Reading a Mixed Surface: Binder Design Against a Plant Cystatin

The site in these notes poses a mixed chemical problem. Strands and loops of the target present a broad tryptophan surface, a flexible lysine, small nonpolar residues, and several polar or charged groups, all within reach of one small protein. A binder has to cover the greasy parts with well-fitted side chains and still give the polar and charged parts suitable partners.

The target is a cysteine proteinase inhibitor from the plant group Pentapetalae, a member of the cystatin family, whose members block papain-like proteases. The binder is a minibinder of 66 residues. Structures and outcomes here are all computed, not measured, and any of them may be wrong.

Target sequence: MATLGGATPSSQNSTEIDSLARFAVEEHNKKENALLEFAKVVKAKEQVVAGTMHHLTVEVIDAGAKKLYEAKVWVKPWLNFKELQEFKPAGDSA

Starting binder sequence: SVSREELVEIFGEEMADLVQRAIDVMEENGWPSDYTREDLEAMRDYWASDEGMEWKAAFRREVLNA

This is the structural model for those sequences.
Amino acid sequence: MATLGGATPSSQNSTEIDSLARFAVEEHNKKENALLEFAKVVKAKEQVVAGTMHHLTVEVIDAGAKKLYEAKVWVKPWLNFKELQEFKPAGDSA
Amino acid sequence: SVSREELVEIFGEEMADLVQRAIDVMEENGWPSDYTREDLEAMRDYWASDEGMEWKAAFRREVLNA
Repeated sequence: MATLGGATPSSQNSTEIDSLARFAVEEHNKKENALLEFAKVVKAKEQVVAGTMHHLTVEVIDAGAKKLYEAKVWVKPWLNFKELQEFKPAGDSA
Repeated sequence: SVSREELVEIFGEEMADLVQRAIDVMEENGWPSDYTREDLEAMRDYWASDEGMEWKAAFRREVLNA
């Protein structure tokens, strides 16, 4: 298994995905003056566009409570560029 | 932003159509779609690297299947 990234989420892909999710949480915190703490990525999907749009379901700790958020992070690997496009609660059905 | 003619000059006709379609998807979703020529030339140059070749193959497959 000497692949550089694999086609499915792997430990290597998981490390990159975790980095993007942490970036999303950090960017959200800066923009909203929030204090969410990254916990883990629950789901990740990649959409190839002009770059890659990462669709992440992220678990965070918000004031001691676990919450789910949906994040969209746009990546242009040819520039080492990433930008948070969306960060919202994953539905508040309670 | 770049014209279709510029895309053809950068990527050739086949890949230019795929790149244009990918930019159109960005626009349809309300994501940034104003790419500079410099940005797109960097994309093309990235395709020559080992990592970029894999990205290009995935890009081609996903755009053709979209």

In the starting model, the binder's Trp31 and Pro32, both in a loop, cover strand residues of the target, including Met53, His55, Lys72, Trp74 and Gln85. Binder Ala22 and Met26, on helix 2, sit against target Val49. On helix 3, binder Asp39 pairs its negative charge with target Lys76 and also hydrogen-bonds to target Trp78, while binder Met43 and Tyr46 lean on that same tryptophan. On helix 4, binder Trp55 covers target Gly51, Pro77 and Trp78, and binder Phe59 and Glu62 rest on target Val48. The starting design is the first template.

The first mutant carries A58V + V63I. Both positions are on helix 4 of the binder, and neither old side chain has a steady contact with the target. The A58V + V63I mutant is likely to bind the target more avidly than the template. Ile63 now rests against target Val48, and Val58 grazes it. Added nonpolar bulk beside a nonpolar residue is a plausible reason, though the pair does not show which replacement matters. Both are carried forward.

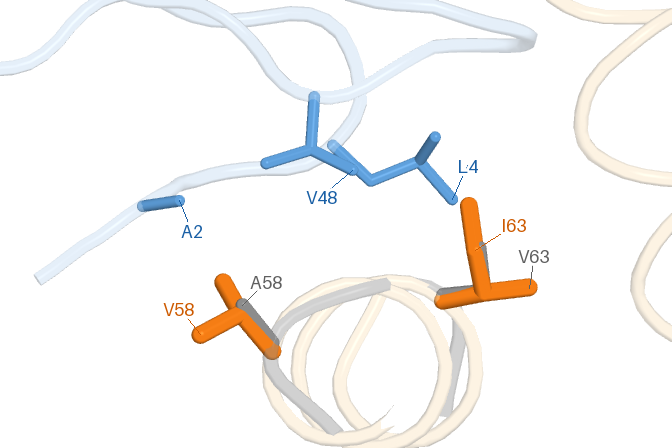
A58V + V63I near target Ala2, Leu4 and Val48, with the old side chains in gray, the new ones in orange and the target's residues in blue. Here and below, any dashes link polar atoms that lie close in one sampled model; the discussion ignores those that don't recur across predictions.

The next mutant is D39N, on helix 3. In the template, Asp39 forms a salt bridge with target Lys76 and hydrogen-bonds to target Trp78 through both its side chain and its backbone. With D39N, the binder is expected to bind far less tightly. Asn39 keeps a side-chain hydrogen bond to Trp78, but the salt bridge is gone, and so is the bond from binder Tyr35 to the backbone of target Ala50. In this setting, the lost charge pairing probably matters. The template stays as it was.

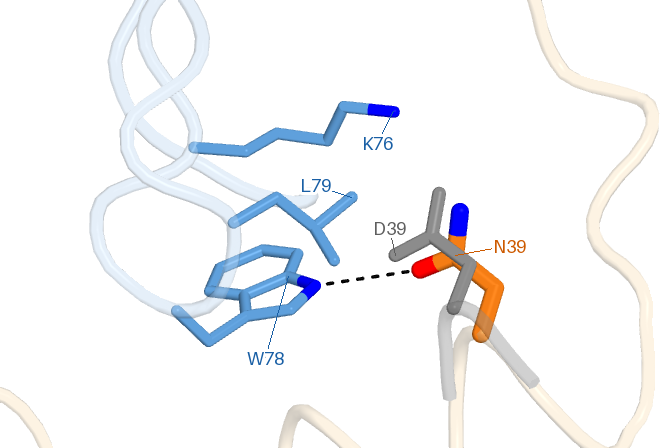
D39N beside target Lys76, Trp78 and Leu79.

Now A66Q, at the binder's last residue, where the alanine has no steady contact. Per the model, A66Q probably boosts affinity for the target. The Gln66 side chain hydrogen-bonds to the backbone of target Val48, a bond that alanine's methyl group cannot make, and this is the likely reason. Gln66 joins the template.

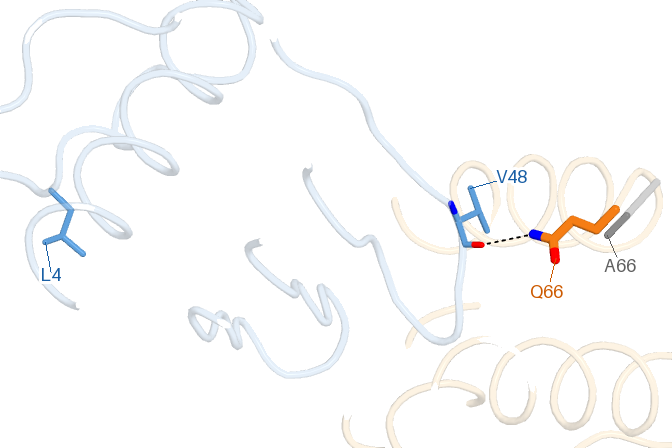
A66Q near target Leu4 and Val48.

The next mutant is D39N + E51A. Asp39 has the contacts with Lys76 and Trp78 already described; Glu51, on helix 4, has no steady contact with the target. The D39N + E51A mutant is likely to bind the target far less avidly than the template. Asn39 keeps only its side-chain hydrogen bond to Trp78, and Ala51 touches nothing steadily. The missing salt bridge is again a reasonable suspect, but the pair cannot rule out a share for E51A. The template is unchanged.

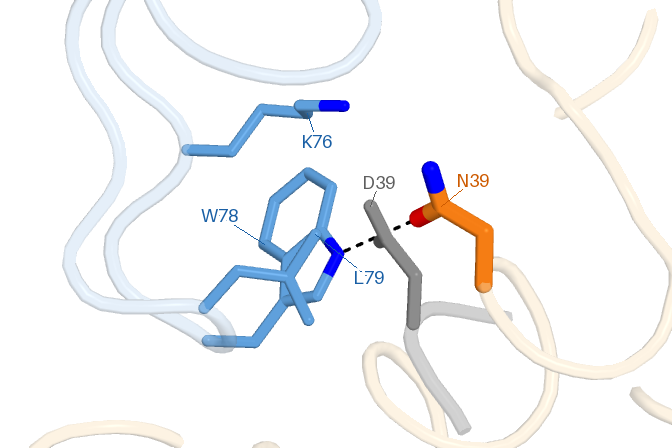
D39N, from the D39N + E51A mutant, with target Lys76, Trp78 and Leu79.

D17A + D39N follows. Asp17, on helix 2, has no steady contact with the target, while Asp39 holds Lys76 and Trp78 as before. With D17A + D39N, the binder is expected to bind far less tightly. Here Asn39 keeps both its side-chain and backbone hydrogen bonds to Trp78, yet the salt bridge to Lys76 is missing, and Tyr35 loses its bond to the backbone of Ala50. Losing the charge pair may again be the cost. Neither replacement is kept.

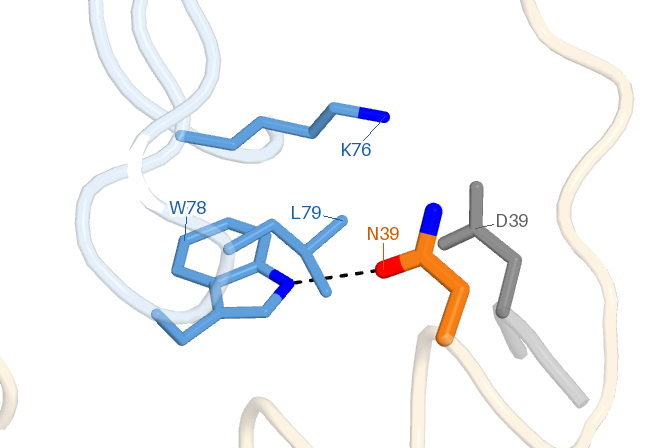
D39N, from the D17A + D39N mutant, with target Lys76, Trp78 and Leu79.

The next mutant is A22Q + F59L. Ala22 sits against target Val49 and Ala50, and Phe59 against target Val48. Per the model, A22Q + F59L probably lowers affinity for the target by a wide margin. Both new side chains keep the old neighbors. Elsewhere, Trp55 gains a hydrogen bond to target Thr52 but leaves Pro77, and Gln66 loses its bond to Val48. Leucine is smaller than phenylalanine and not aromatic, which may weaken the cover over Val48, but the two effects cannot be separated. The template stands.

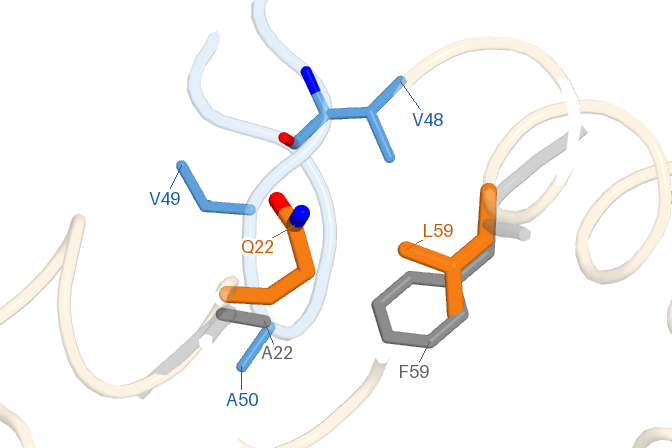
A22Q + F59L around target Val48, Val49 and Ala50.

D39N + S49T comes next. Asp39 makes its usual contacts, and Ser49, in a loop, has no steady contact with the target. The D39N + S49T mutant is likely to bind the target far less avidly than the template. Asn39 retains a side-chain hydrogen bond to Trp78 without the salt bridge to Lys76, and Thr49 stays clear of the target. The lost charge pair is the simplest explanation, though the pair of edits does not prove it. Nothing is carried forward.

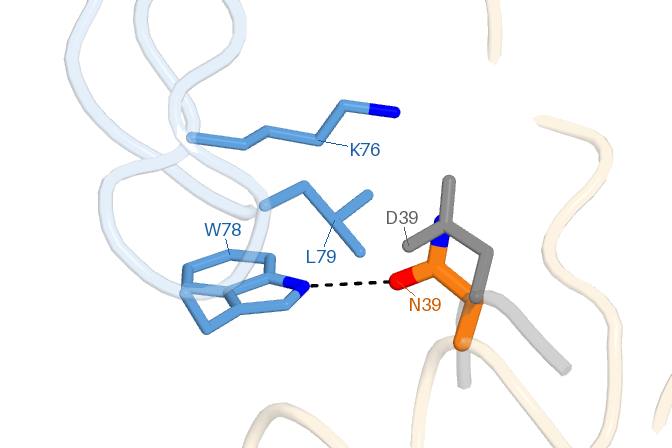
D39N, from the D39N + S49T mutant, with target Lys76, Trp78 and Leu79.

D39N is now made alone again, this time in a template that has Gln66. Asp39 still bridges to Lys76 and bonds to Trp78. With D39N, the binder is expected to bind far less tightly. Only the backbone hydrogen bond from residue 39 to Trp78 remains, and both Tyr35 and Gln66 lose their bonds to the target's backbone. The lost salt bridge is a likely contributor in this background. Asp39 remains in the template.

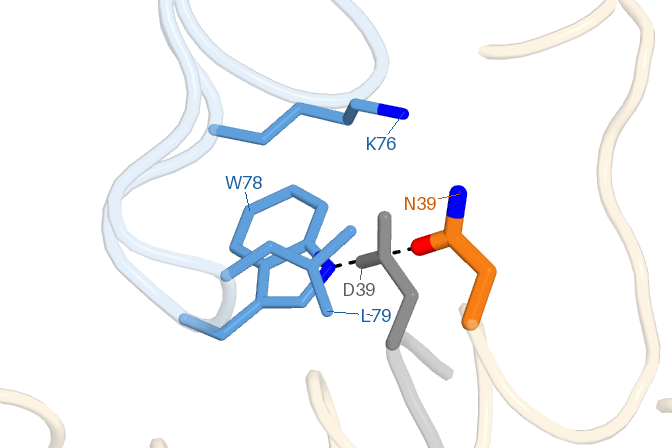
D39N in the template with Gln66, beside target Lys76, Trp78 and Leu79.

The triple mutant N29Q + A42M + V58Y changes three marginal contacts: Asn29 is only lightly in touch with target Gln47, Ala42 with Trp78 and Leu79, and Val58 with Val48. Per the model, N29Q + A42M + V58Y probably lowers affinity for the target sharply. Yet Met42 now covers Leu79, and Tyr58 covers Val48 and hydrogen-bonds to target Glu46. Gln29 has no steady contact, and Asp39 sits less closely against Lys76. These contacts do not explain the size of the drop; fitting in larger side chains may carry a cost they do not show. The template is kept.

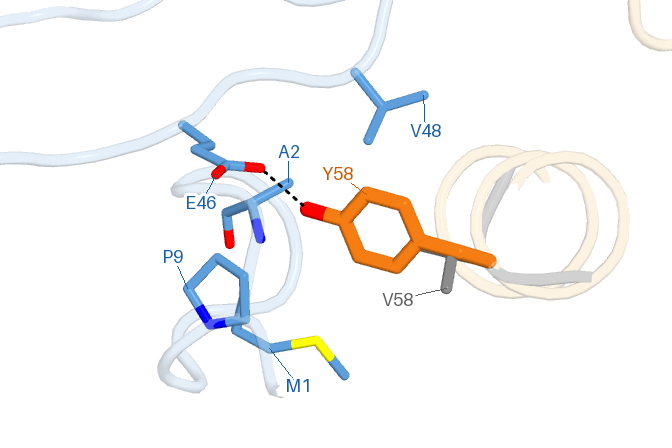
V58Y, from the triple mutant, near target Met1, Ala2, Pro9, Glu46 and Val48.

F59M tests the helix 4 phenylalanine alone, where the old ring rests on target Val48. The F59M mutant is likely to bind the target less avidly than the template. Met59 still reaches Val48, as Trp55 and Val58 now do, and Trp55 gains a hydrogen bond to Thr52. Against that, Glu62 leaves Val48 and Gln66 loses its backbone bond. A flexible methionine may hold this patch less firmly than an aromatic ring. Phe59 stays.

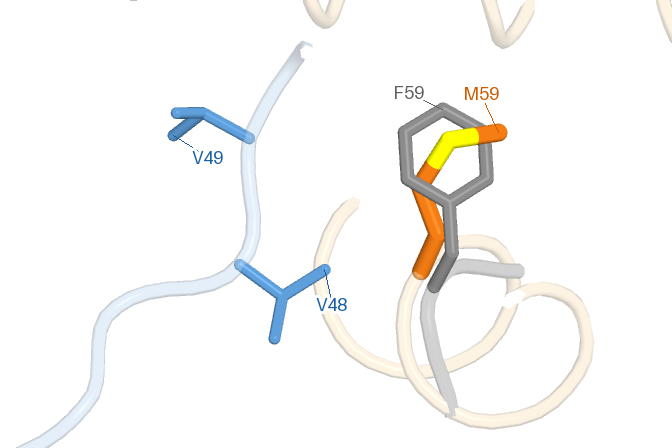
F59M near target Val48 and Val49.

S49T is then made alone, at a loop serine with no steady contact. With S49T, the binder is expected to bind just as tightly. Threonine does not reach the target either, so a near-neutral result is reasonable. The template keeps Ser49.

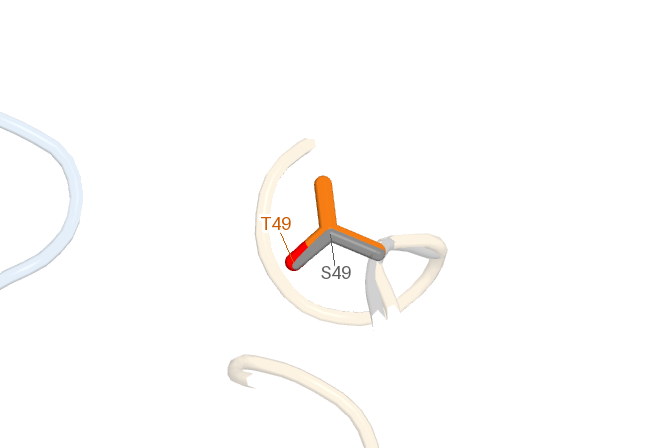
S49T, at a position with no target residue close enough to be drawn.

D39R reverses the charge at the position that pairs with Lys76 and bonds to Trp78. Per the model, D39R probably lowers affinity for the target greatly. The model does not settle on a reliable placement for this mutant, so its contacts cannot be read. Two positive charges, Arg39 and target Lys76, would be expected to repel. Asp39 stays.

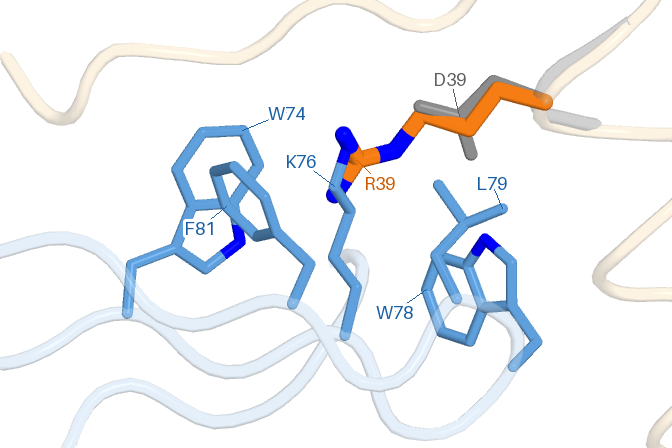
D39R set against target Trp74, Lys76, Trp78, Leu79 and Phe81.

V2P lies near the start of the binder, in a loop, where Val2 has no steady contact with the target. The V2P mutant is likely to bind the target about as well as the template. Pro2 makes no contact either; the one change noted is that Asp39 also rests on target Leu79. A site this far from the interface plausibly has little influence. Val2 is retained.

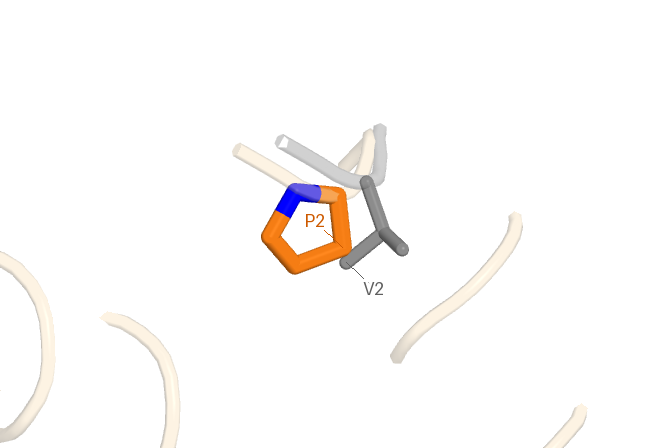
V2P, at a position with no target residue close enough to be drawn.

The next mutant is D17A + D39N + L40F. Asp17 and Leu40 have no steady contact with the target, and Asp39 has its salt bridge to Lys76 and its bonds to Trp78. With D17A + D39N + L40F, the binder is expected to bind more tightly. Asn39 now hydrogen-bonds to both Lys76 and Trp78 through its side chain, and to Trp78 through its backbone as well. D17A + D39N without L40F was predicted to be far worse in this same template, so Phe40 makes the difference in this combination. It does not touch the target steadily, so its effect is probably indirect, perhaps through packing within the binder. All three replacements enter the template.

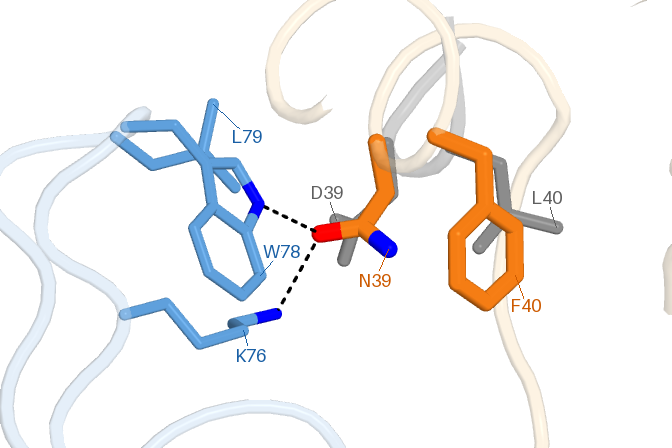
D39N + L40F, from the triple mutant, with target Lys76, Trp78 and Leu79.

N39D restores the aspartate in the new template, where Asn39 hydrogen-bonds to Lys76 and Trp78. Per the model, N39D probably lowers affinity for the target. Asp39 regains the salt bridge to Lys76 and keeps its bonds to Trp78, so the listed contacts do not explain the loss. The better residue at 39 evidently depends on its surroundings. Asn39 stays.

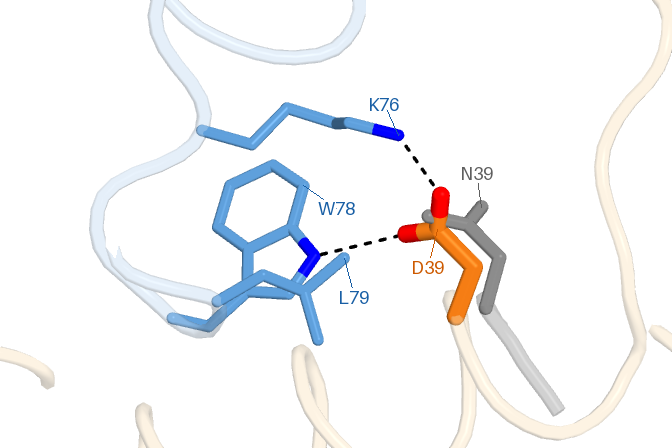
N39D beside target Lys76, Trp78 and Leu79.

W31Y + P32R + Y35F rebuilds the binder's loop. Trp31 covers target Gln47, Val49, Met53, His55 and Lys72; Pro32 sits on Trp74 and Gln85; Tyr35 rests on Trp74. The W31Y + P32R + Y35F mutant is likely to bind the target far less avidly than the template. Tyr31 keeps Met53 and hydrogen-bonds to Gln47, Arg32 forms a salt bridge with target Glu83, and Phe35 touches Ala50, Trp74 and Lys76. The smaller ring at 31 covers less of the target, which may outweigh these gains, but the three effects are not separated. The template is unchanged.

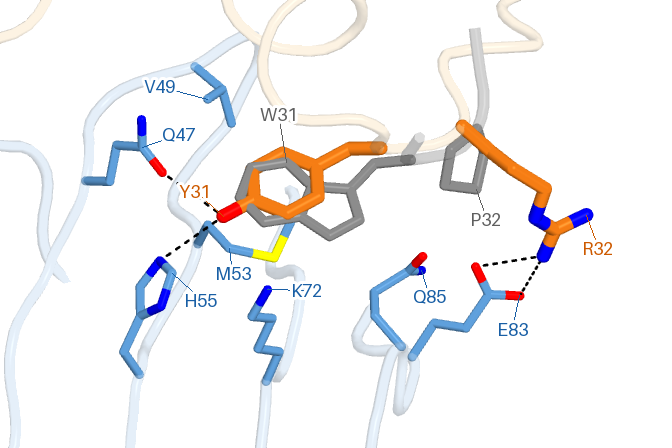
W31Y + P32R among target Gln47, Val49, Met53, His55, Lys72, Glu83 and Gln85.

A22Y + W31I + M43S alters three contact positions: Ala22 against Val49 and Ala50, Trp31 with the broad set just listed, and Met43 against Trp78. With A22Y + W31I + M43S, the binder is expected to bind far less tightly. The predicted placement is too uncertain to read new contacts from. Losing the large aromatic surface of Trp31 is one possible cause, but the combination leaves the blame shared. None of the three is kept.

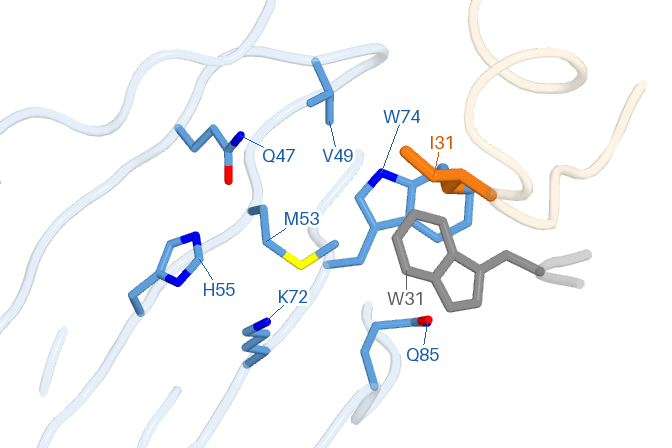
W31I, from the triple mutant, near target Gln47, Val49, Met53, His55, Lys72, Trp74 and Gln85.

I63V takes helix 4 back to valine at a position where Ile63 rests on target Val48. Per the model, I63V probably lowers affinity for the target. Val63 only grazes Val48, and the shorter side chain offers less nonpolar contact, a reason that also fits the first mutant. Ile63 stays.

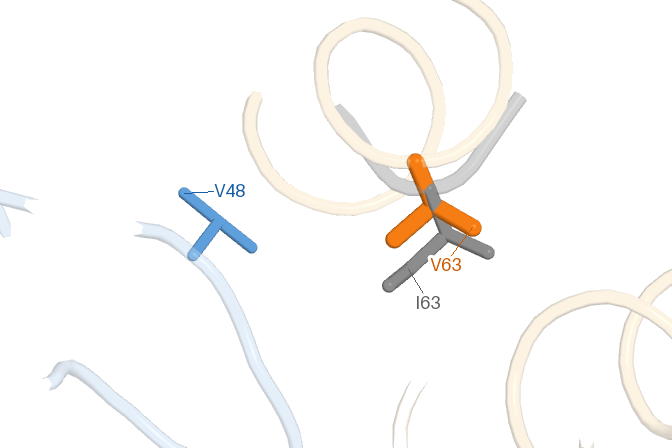
I63V beside target Val48.

The best design overall is therefore the template produced by D17A + D39N + L40F, which also carries A58V, V63I and A66Q. It is predicted to bind far more tightly than the starting design.

Final binder sequence: SVSREELVEIFGEEMAALVQRAIDVMEENGWPSDYTRENFEAMRDYWASDEGMEWKAVFRREILNQ

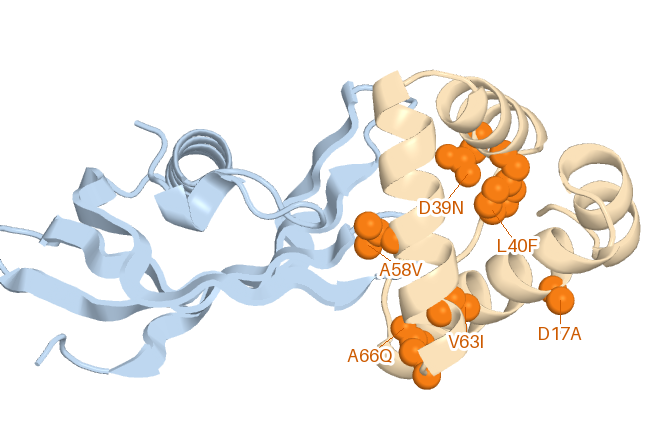
The whole final complex, with the target in pale blue, the binder in pale orange and the side chains that differ from the start as orange spheres.

What does this target want from a binder? Around target Val48, the predictions favor nonpolar bulk from helix 4: isoleucine rather than valine at 63, and phenylalanine rather than methionine at 59. Leucine at 59 also fared badly, but only alongside A22Q. At 66, a side chain able to hydrogen-bond to the backbone of Val48 is favored over alanine.

Around target Lys76 and Trp78, position 39 needs a polar side chain suited to its surroundings. Aspartate is favored beside Leu40, and asparagine once Phe40 and Ala17 are present. Arginine, with its positive charge facing Lys76, is best avoided. The broader lesson is that a residue with no steady target contact, such as Phe40, can still change which contact residue works best.

Trp31 spans much of the strand surface, and Trp55, Tyr46 and Met43 cover the Pro77 and Trp78 region. The predictions favor keeping Trp31, though its replacements were tried only in combinations, as were those at Ala22, Pro32, Tyr35 and Met43. Trp55 and Tyr46 were never varied, so their importance is inferred from contacts alone. New contacts are also no guarantee: several mutants gained a hydrogen bond or a salt bridge and were still predicted to bind less tightly.